The target is 2,3-dehydroadipyl-CoA hydratase from Bradyrhizobium: MFMPAARLGLHYYKSGIARYVARLGVDNAKKLFLTAEKIGAAEMLRIGYLTAVVPAEALDEEVDRLATILAGNAPVAMRGMKRTINEFARGKLDEEAADRRHRESMRGAEIKEGIKAFSEKRPPRF

The starting design is an 87-residue minibinder: SDFFDELKKSIESQNGKLPAVVIDPKGKIIRASEVDLNKATIIYPDGSTESLKDFLEKGGVIIIAAVKFKDFYVIFAFDFLDDFLLN

The site includes a target strand around Ala52 and Val54, which pairs with a binder strand, and a nonpolar helical face bearing Val63, Leu66, Ala67 and Leu70. Basic target residues, including Arg23, Arg79 and Lys82, flank this surface.

All structures and binding outcomes here come from computation rather than measurement. Each trial makes two mutations in the baseline, the best binder so far.

## Trial 1

What happens with tyrosine in place of both Arg31 and Phe80?

Result: Predicted affinity is about the same, and the baseline stays. Binder loop residue 31 trades its salt bridge with target Asp64 for a hydrogen bond, while either ring at position 80 rests against target Arg23. Keeping both partners may explain the tie.

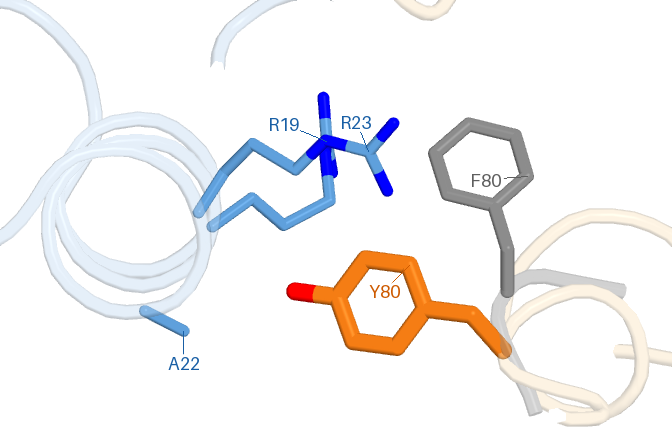
Tyrosine (orange) in place of Phe80 (gray), with target Arg19, Ala22 and Arg23 (blue). These views use one predicted model apiece and draw its polar contacts as dashes; the text follows the consensus of the predictions, so the two can differ.

## Trial 2

How does phenylalanine fare in place of both Ile29 and Asp83?

Result: Predicted affinity decreases, so neither is kept. In the baseline, strand residue Ile29 meets target Ala67 and Ala71, and helical Asp83 pairs with target Arg90. The variant cannot be placed reliably, so crowding or a lost salt bridge is only a guess.

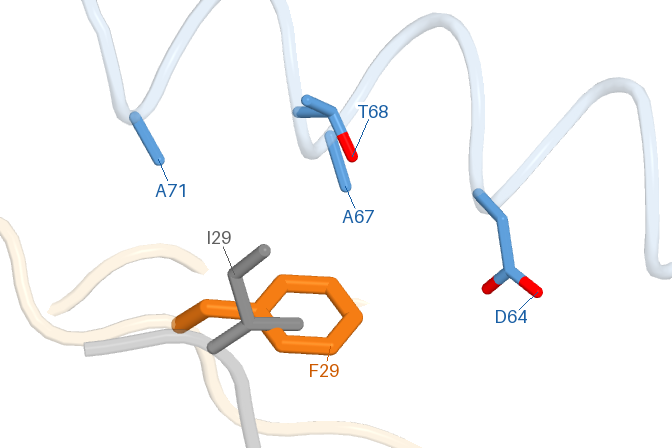
Phenylalanine in place of Ile29, with target Asp64, Ala67, Thr68 and Ala71.

## Trial 3

What follows from glutamate in place of Asp2 and threonine in place of Ile64?

Result: The pair decreases predicted affinity and is dropped. Baseline Asp2 contacts target Tyr12 and Tyr20, while strand residue Ile64 lies against target Val63, Leu66, Ala67 and Leu70. The variant's position is uncertain, but a smaller, polar threonine plausibly suits that nonpolar patch poorly.

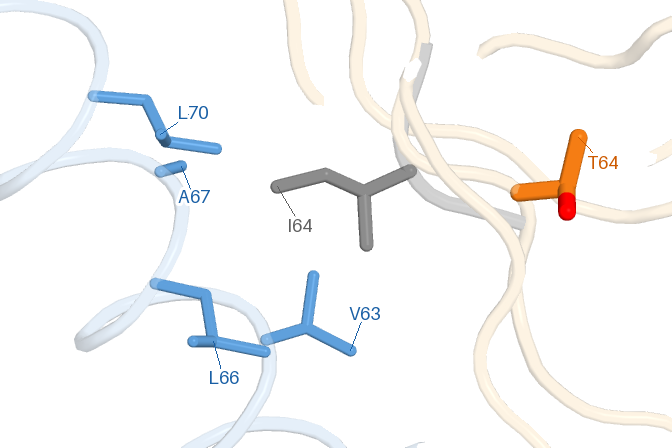
Threonine in place of Ile64, overlaid on the earlier pose, with target Val63, Leu66, Ala67 and Leu70.

## Trial 4

What about aspartate in place of Gly59 and alanine in place of Ile62?

Result: Predicted affinity increases greatly, making this the baseline. Binder loop residue 59 loses its backbone hydrogen bond to target Arg79, and strand residue 62 now only grazes target Leu70, so local contacts do not explain the gain. The binder may settle differently: its Pro25, Asp71 and Phe72 gain contacts with target Arg79, Ala56 and Pro55, respectively.

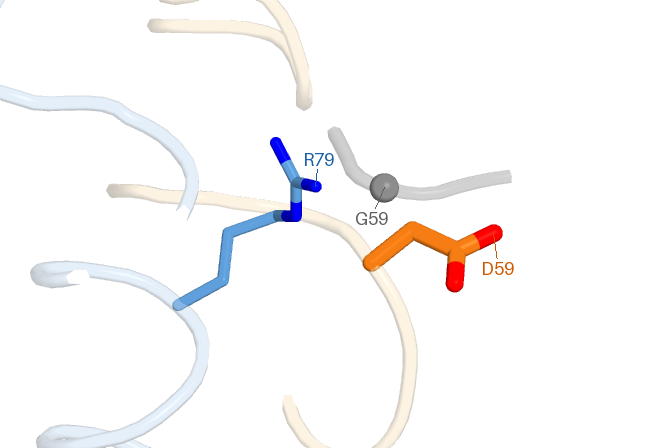
Aspartate in place of Gly59, with target Arg79.

## Trial 5

What is the effect of glutamate in place of Lys58 and leucine in place of Phe84?

Result: Predicted affinity increases, and both carry forward. Binder loop residue 58 gives up a backbone hydrogen bond to target Arg83 and skims target Arg79 and Lys82, where an acid may be more welcome than lysine. Neither residue at binder position 84 makes lasting contact, but binder Asp79 gains a salt bridge to target Arg23.

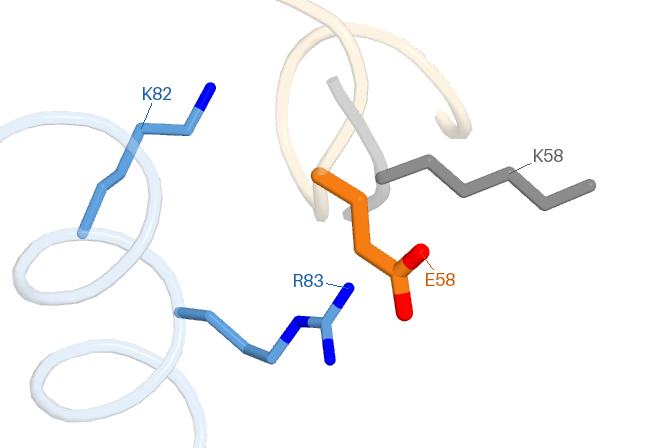
Glutamate in place of Lys58, with target Lys82 and Arg83.

## Trial 6

How does the binder respond to tyrosine in place of Phe4 and histidine in place of Asp83?

Result: Predicted affinity holds roughly steady, and neither is adopted. Binder residue 4 keeps target Tyr49 but loses Met44. Binder residue 83 exchanges salt bridges to target Arg19 and Arg23 and a hydrogen bond to Tyr49 for packing against target Tyr20 and Tyr49, which may compensate.

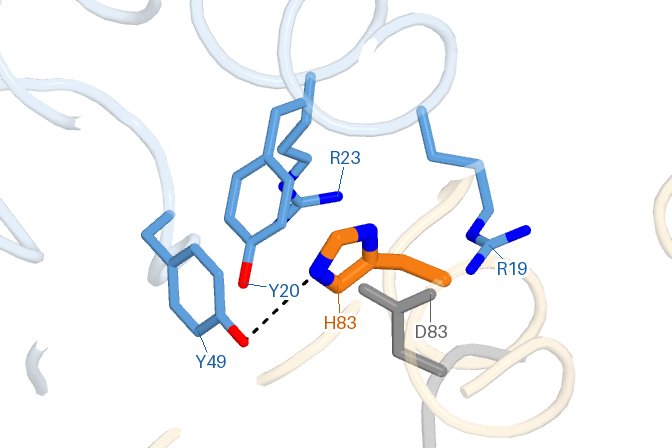
Histidine in place of Asp83, with target Arg19, Tyr20, Arg23 and Tyr49.

## Trial 7

What comes of threonine in place of Ser1 and glutamine in place of Phe55?

Result: Predicted affinity decreases, and the baseline stands. The binder's first residue has no stable contact either way. Its helical residue 55 loses a backbone hydrogen bond to target Lys82, perhaps because the ring helps position that backbone.

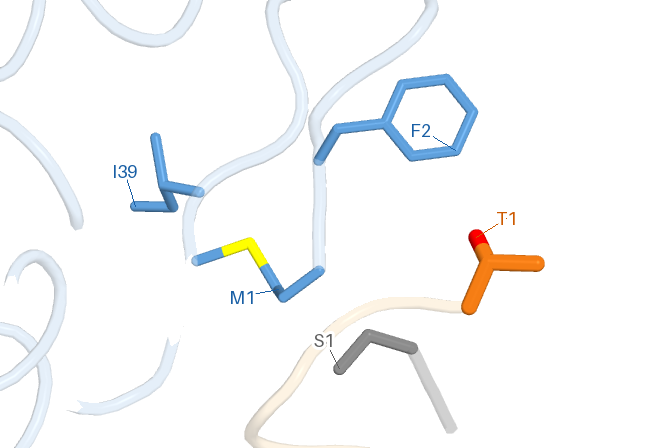
Threonine in place of Ser1, with target Met1, Phe2 and Ile39.

## Trial 8

What happens with leucine in place of Phe4 and isoleucine in place of Val61?

Result: An increase in predicted affinity makes this the baseline. Binder residue 4 moves from target Met44 and Tyr49 to Met1. Binder strand residue 61 keeps target Met78 and adds Leu70 and Arg79, suggesting that its extra carbon fills space, though either mutation could be responsible.

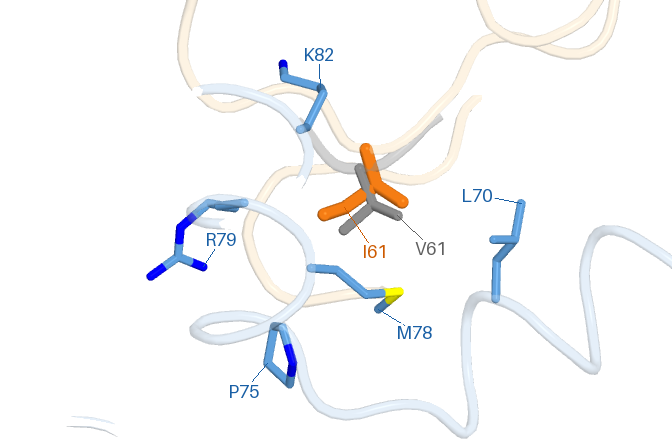
Isoleucine in place of Val61, with target Leu70, Pro75, Met78, Arg79 and Lys82.

## Trial 9

How do methionine in place of Ile61 and phenylalanine in place of Tyr73 fare?

Result: They decrease predicted affinity and are discarded. Binder residue 61 trades target Leu70 for Pro75, and binder Glu57 loses its salt bridge to target Arg90. Binder Phe73 preserves the strand pairing with target Val54 and contacts with Ala56 and Leu59, so methionine seems the likelier cause.

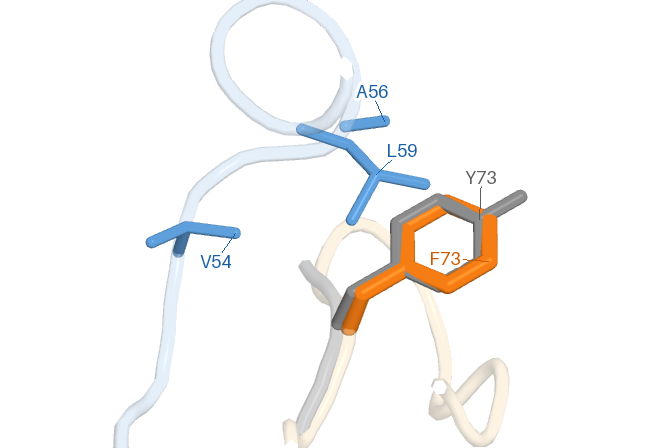
Phenylalanine in place of Tyr73, with target Val54, Ala56 and Leu59.

## Trial 10

What about tryptophan in place of Gly60 and alanine in place of Leu81?

Result: Predicted affinity decreases, leaving the baseline unchanged. Binder loop residue 60 retains its backbone hydrogen bond to target Lys82. On the binder's third helix, alanine appears too short to keep leucine's contacts with target Arg23 and Tyr49.

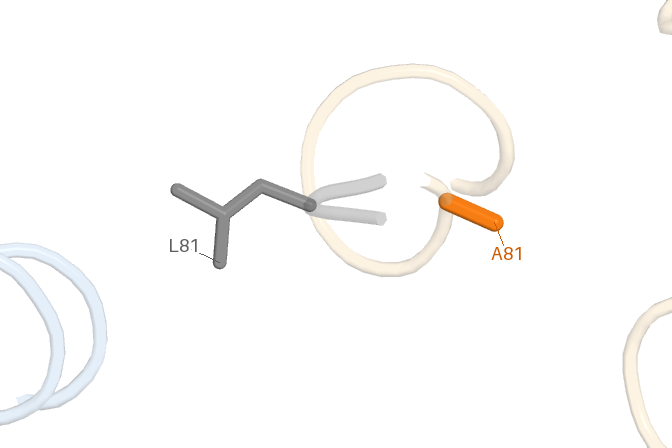
Alanine in place of Leu81, with the old binder overlaid on the new pose and no target residue near enough to draw.

## Trial 11

What follows from tyrosine in place of Phe3 and tryptophan in place of Leu56?

Result: Predicted affinity decreases, so both are dropped. Binder residue 3, in the first helix, keeps target Ala41 and Met44 but loses Leu50; a hydroxyl may fit this nonpolar patch poorly. Binder residue 56 adds packing against target Lys82 but loses its backbone hydrogen bond to target Asn86.

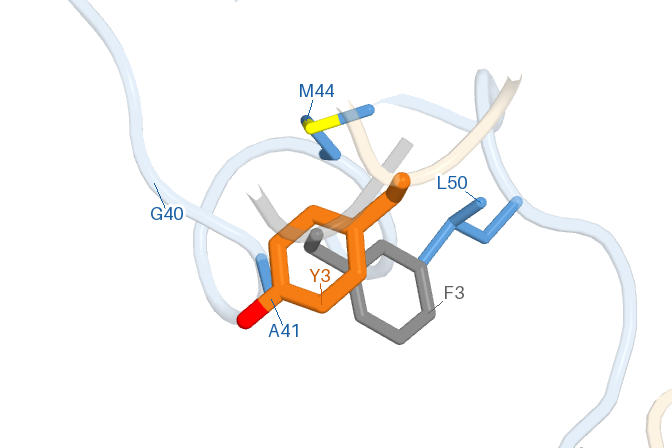
Tyrosine in place of Phe3, with target Gly40, Ala41, Met44 and Leu50.

## Trial 12

What is the effect of glutamine in place of Phe80 and lysine in place of Asp82?

Result: Predicted affinity increases, and both helix mutations join the baseline. Where phenylalanine only brushes target Arg23, glutamine lies against target Tyr49 and hydrogen-bonds to its backbone and to target Thr51. These bonds may outweigh any repulsion at binder position 82, which previously lacks steady contact and now puts a positive charge near target Arg23.

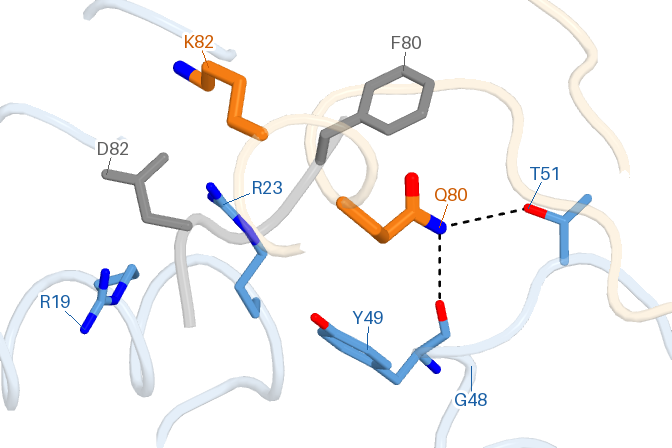
Glutamine in place of Phe80 and lysine in place of Asp82, with target Arg19, Arg23, Gly48, Tyr49 and Thr51.

## Trial 13

What comes of isoleucine in place of Asp59 and leucine in place of Val74?

Result: Predicted affinity decreases, and neither is kept. Binder residue 59 loses its salt bridge to target Arg83 and most contact with Arg79. That may cost more than binder strand residue 74 gains by reaching target Val53 as well as Leu50.

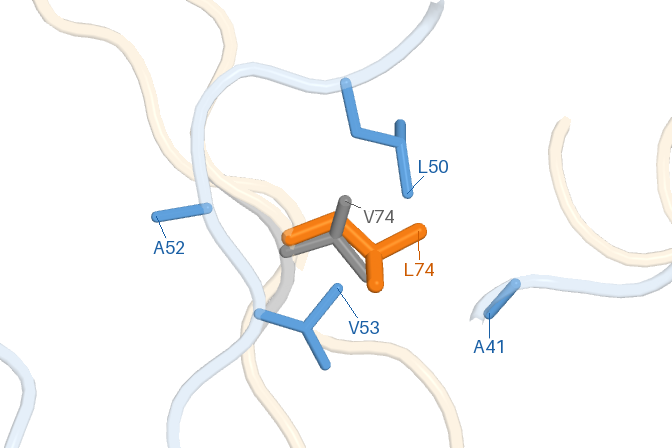
Leucine in place of Val74, with target Ala41, Leu50, Ala52 and Val53.

## Trial 14

How do valine in place of Phe3 and aspartate in place of Leu56 fare?

Result: The pair decreases predicted affinity and is set aside. The smaller valine loses target Leu50. Aspartate gains a hydrogen bond to target Asn86 and a salt bridge to Arg90, but binder residues 55, 56 and 58 lose their backbone bonds to target Lys82, apparently a poor exchange.

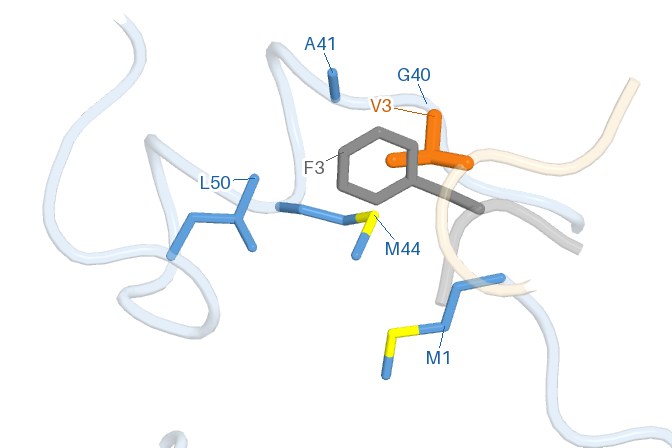
Valine in place of Phe3, with target Met1, Gly40, Ala41, Met44 and Leu50.

## Trial 15

What happens with tryptophan in place of Asp59 and asparagine in place of Asp79?

Result: Predicted affinity decreases, and the baseline stays. Like isoleucine, tryptophan forfeits the salt bridge to target Arg83, suggesting that charge matters more than bulk here. Binder residue 79 swaps its backbone hydrogen bond to target Arg23 for a hydrogen bond to target Asn86.

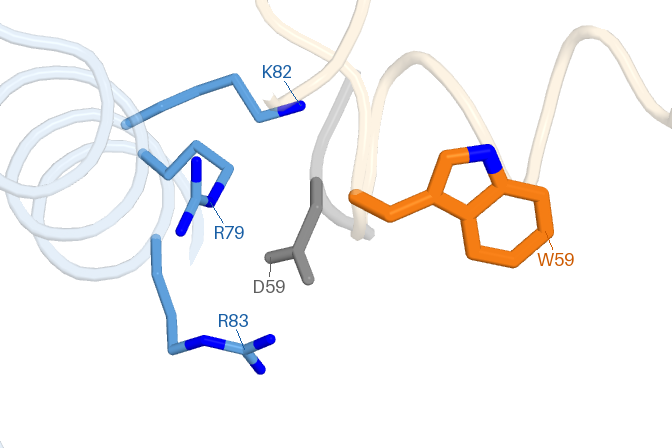
Tryptophan in place of Asp59, with target Arg79, Lys82 and Arg83.

## Trial 16

What about valine in place of Pro25 and tryptophan in place of Leu56?

Result: Predicted affinity decreases, so neither carries forward. Both keep their backbone hydrogen bonds, while valine adds packing against target Arg79 and tryptophan a backbone bond to target Asn86. The cost may lie elsewhere, as binder Glu58 loses its bond to target Lys82, and binder Phe76 and Gln80 each lose an interaction with target Tyr49.

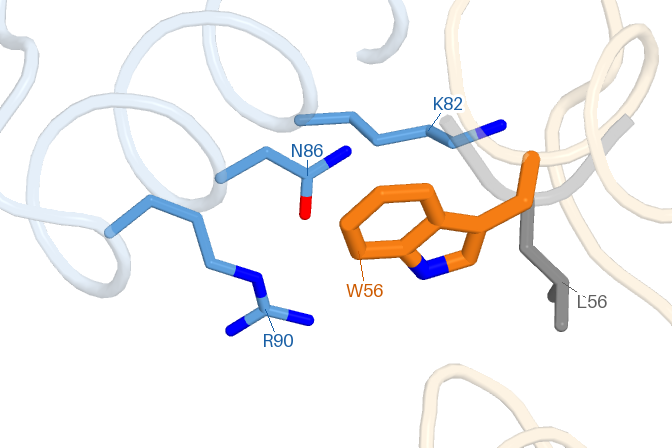
Tryptophan in place of Leu56, with target Lys82, Asn86 and Arg90.

## Trial 17

What follows from glutamate in place of Asp2 and alanine in place of Phe3?

Result: Together they decrease predicted affinity and are dropped. Despite its matching charge, glutamate loses aspartate's salt bridge to target Lys38. Alanine keeps target Met44 but loses Ala41 and Leu50, probably loosening the hold of the binder's first helix.

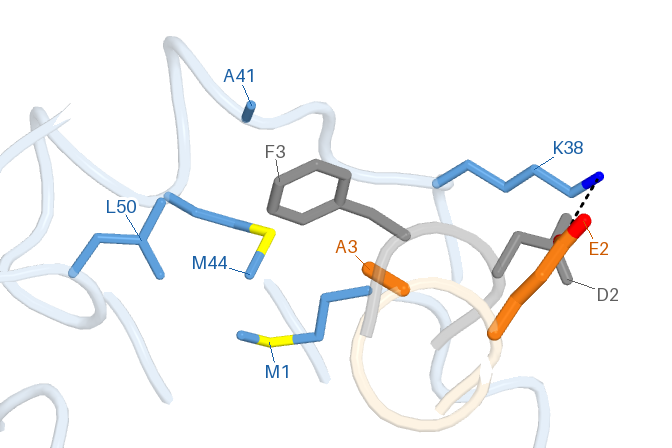
Alanine in place of Phe3 and glutamate in place of Asp2, with target Met1, Lys38, Ala41, Met44 and Leu50.

## Trial 18

How does the binder respond to tyrosine in place of Glu58 and valine in place of Ala77?

Result: Predicted affinity decreases, and the baseline stands. Both loop positions lose backbone hydrogen bonds, to target Lys82 and Thr51 respectively, leaving only glancing contacts. The bulkier side chains may displace the backbone.

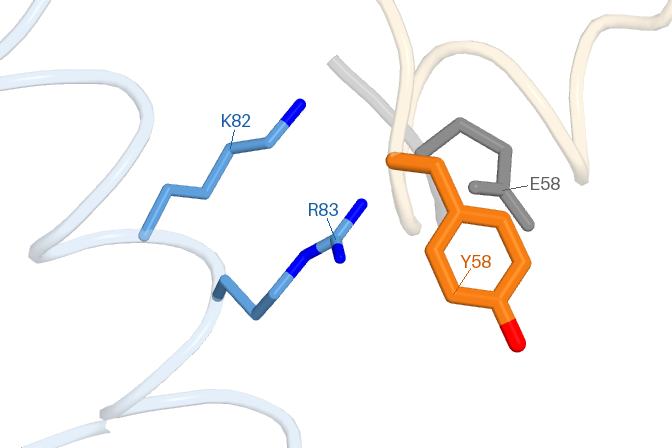
Tyrosine in place of Glu58, with target Lys82 and Arg83.

## What this target wants

The best design comes from trial 12, with predicted affinity far above that of the start: SDFLDELKKSIESQNGKLPAVVIDPKGKIIRASEVDLNKATIIYPDGSTESLKDFLEEDGIAIIAAVKFKDFYVIFAFDQLKDLLLN

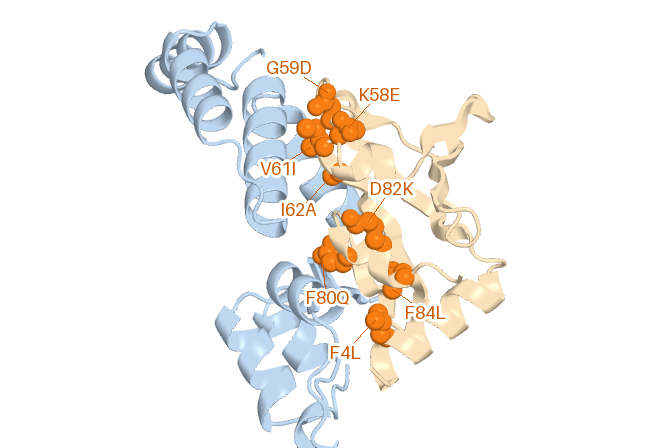
The final complex, with the target pale blue, the binder pale orange and side chains that differ from the start as orange spheres.

Because mutations come in pairs, preferences at single positions are inferences. The predictions favor a nonpolar center, with binder Ile23, Ile29, Ile61 and Ile64 covering the target's helical surface from Val63 to Met78. Beside it, the backbones of binder Tyr73, Ile75 and Ala77 bond to the target strand from Thr51 to Val54. Phenylalanine is preferred at binder position 3, where tyrosine, valine and alanine all lose target Leu50.

Around the edge, the predictions favor aspartates at binder positions 2 and 59, facing target Lys38 and Arg83, and glutamine at 80, bonding to target Tyr49 and Thr51. They also favor keeping the backbone of binder residues 55 to 60 gathered around target Lys82. They weigh against a polar residue at binder position 64, a nonpolar replacement for Asp59, shortening Leu81, and added bulk at 29, 56, 60 or 77.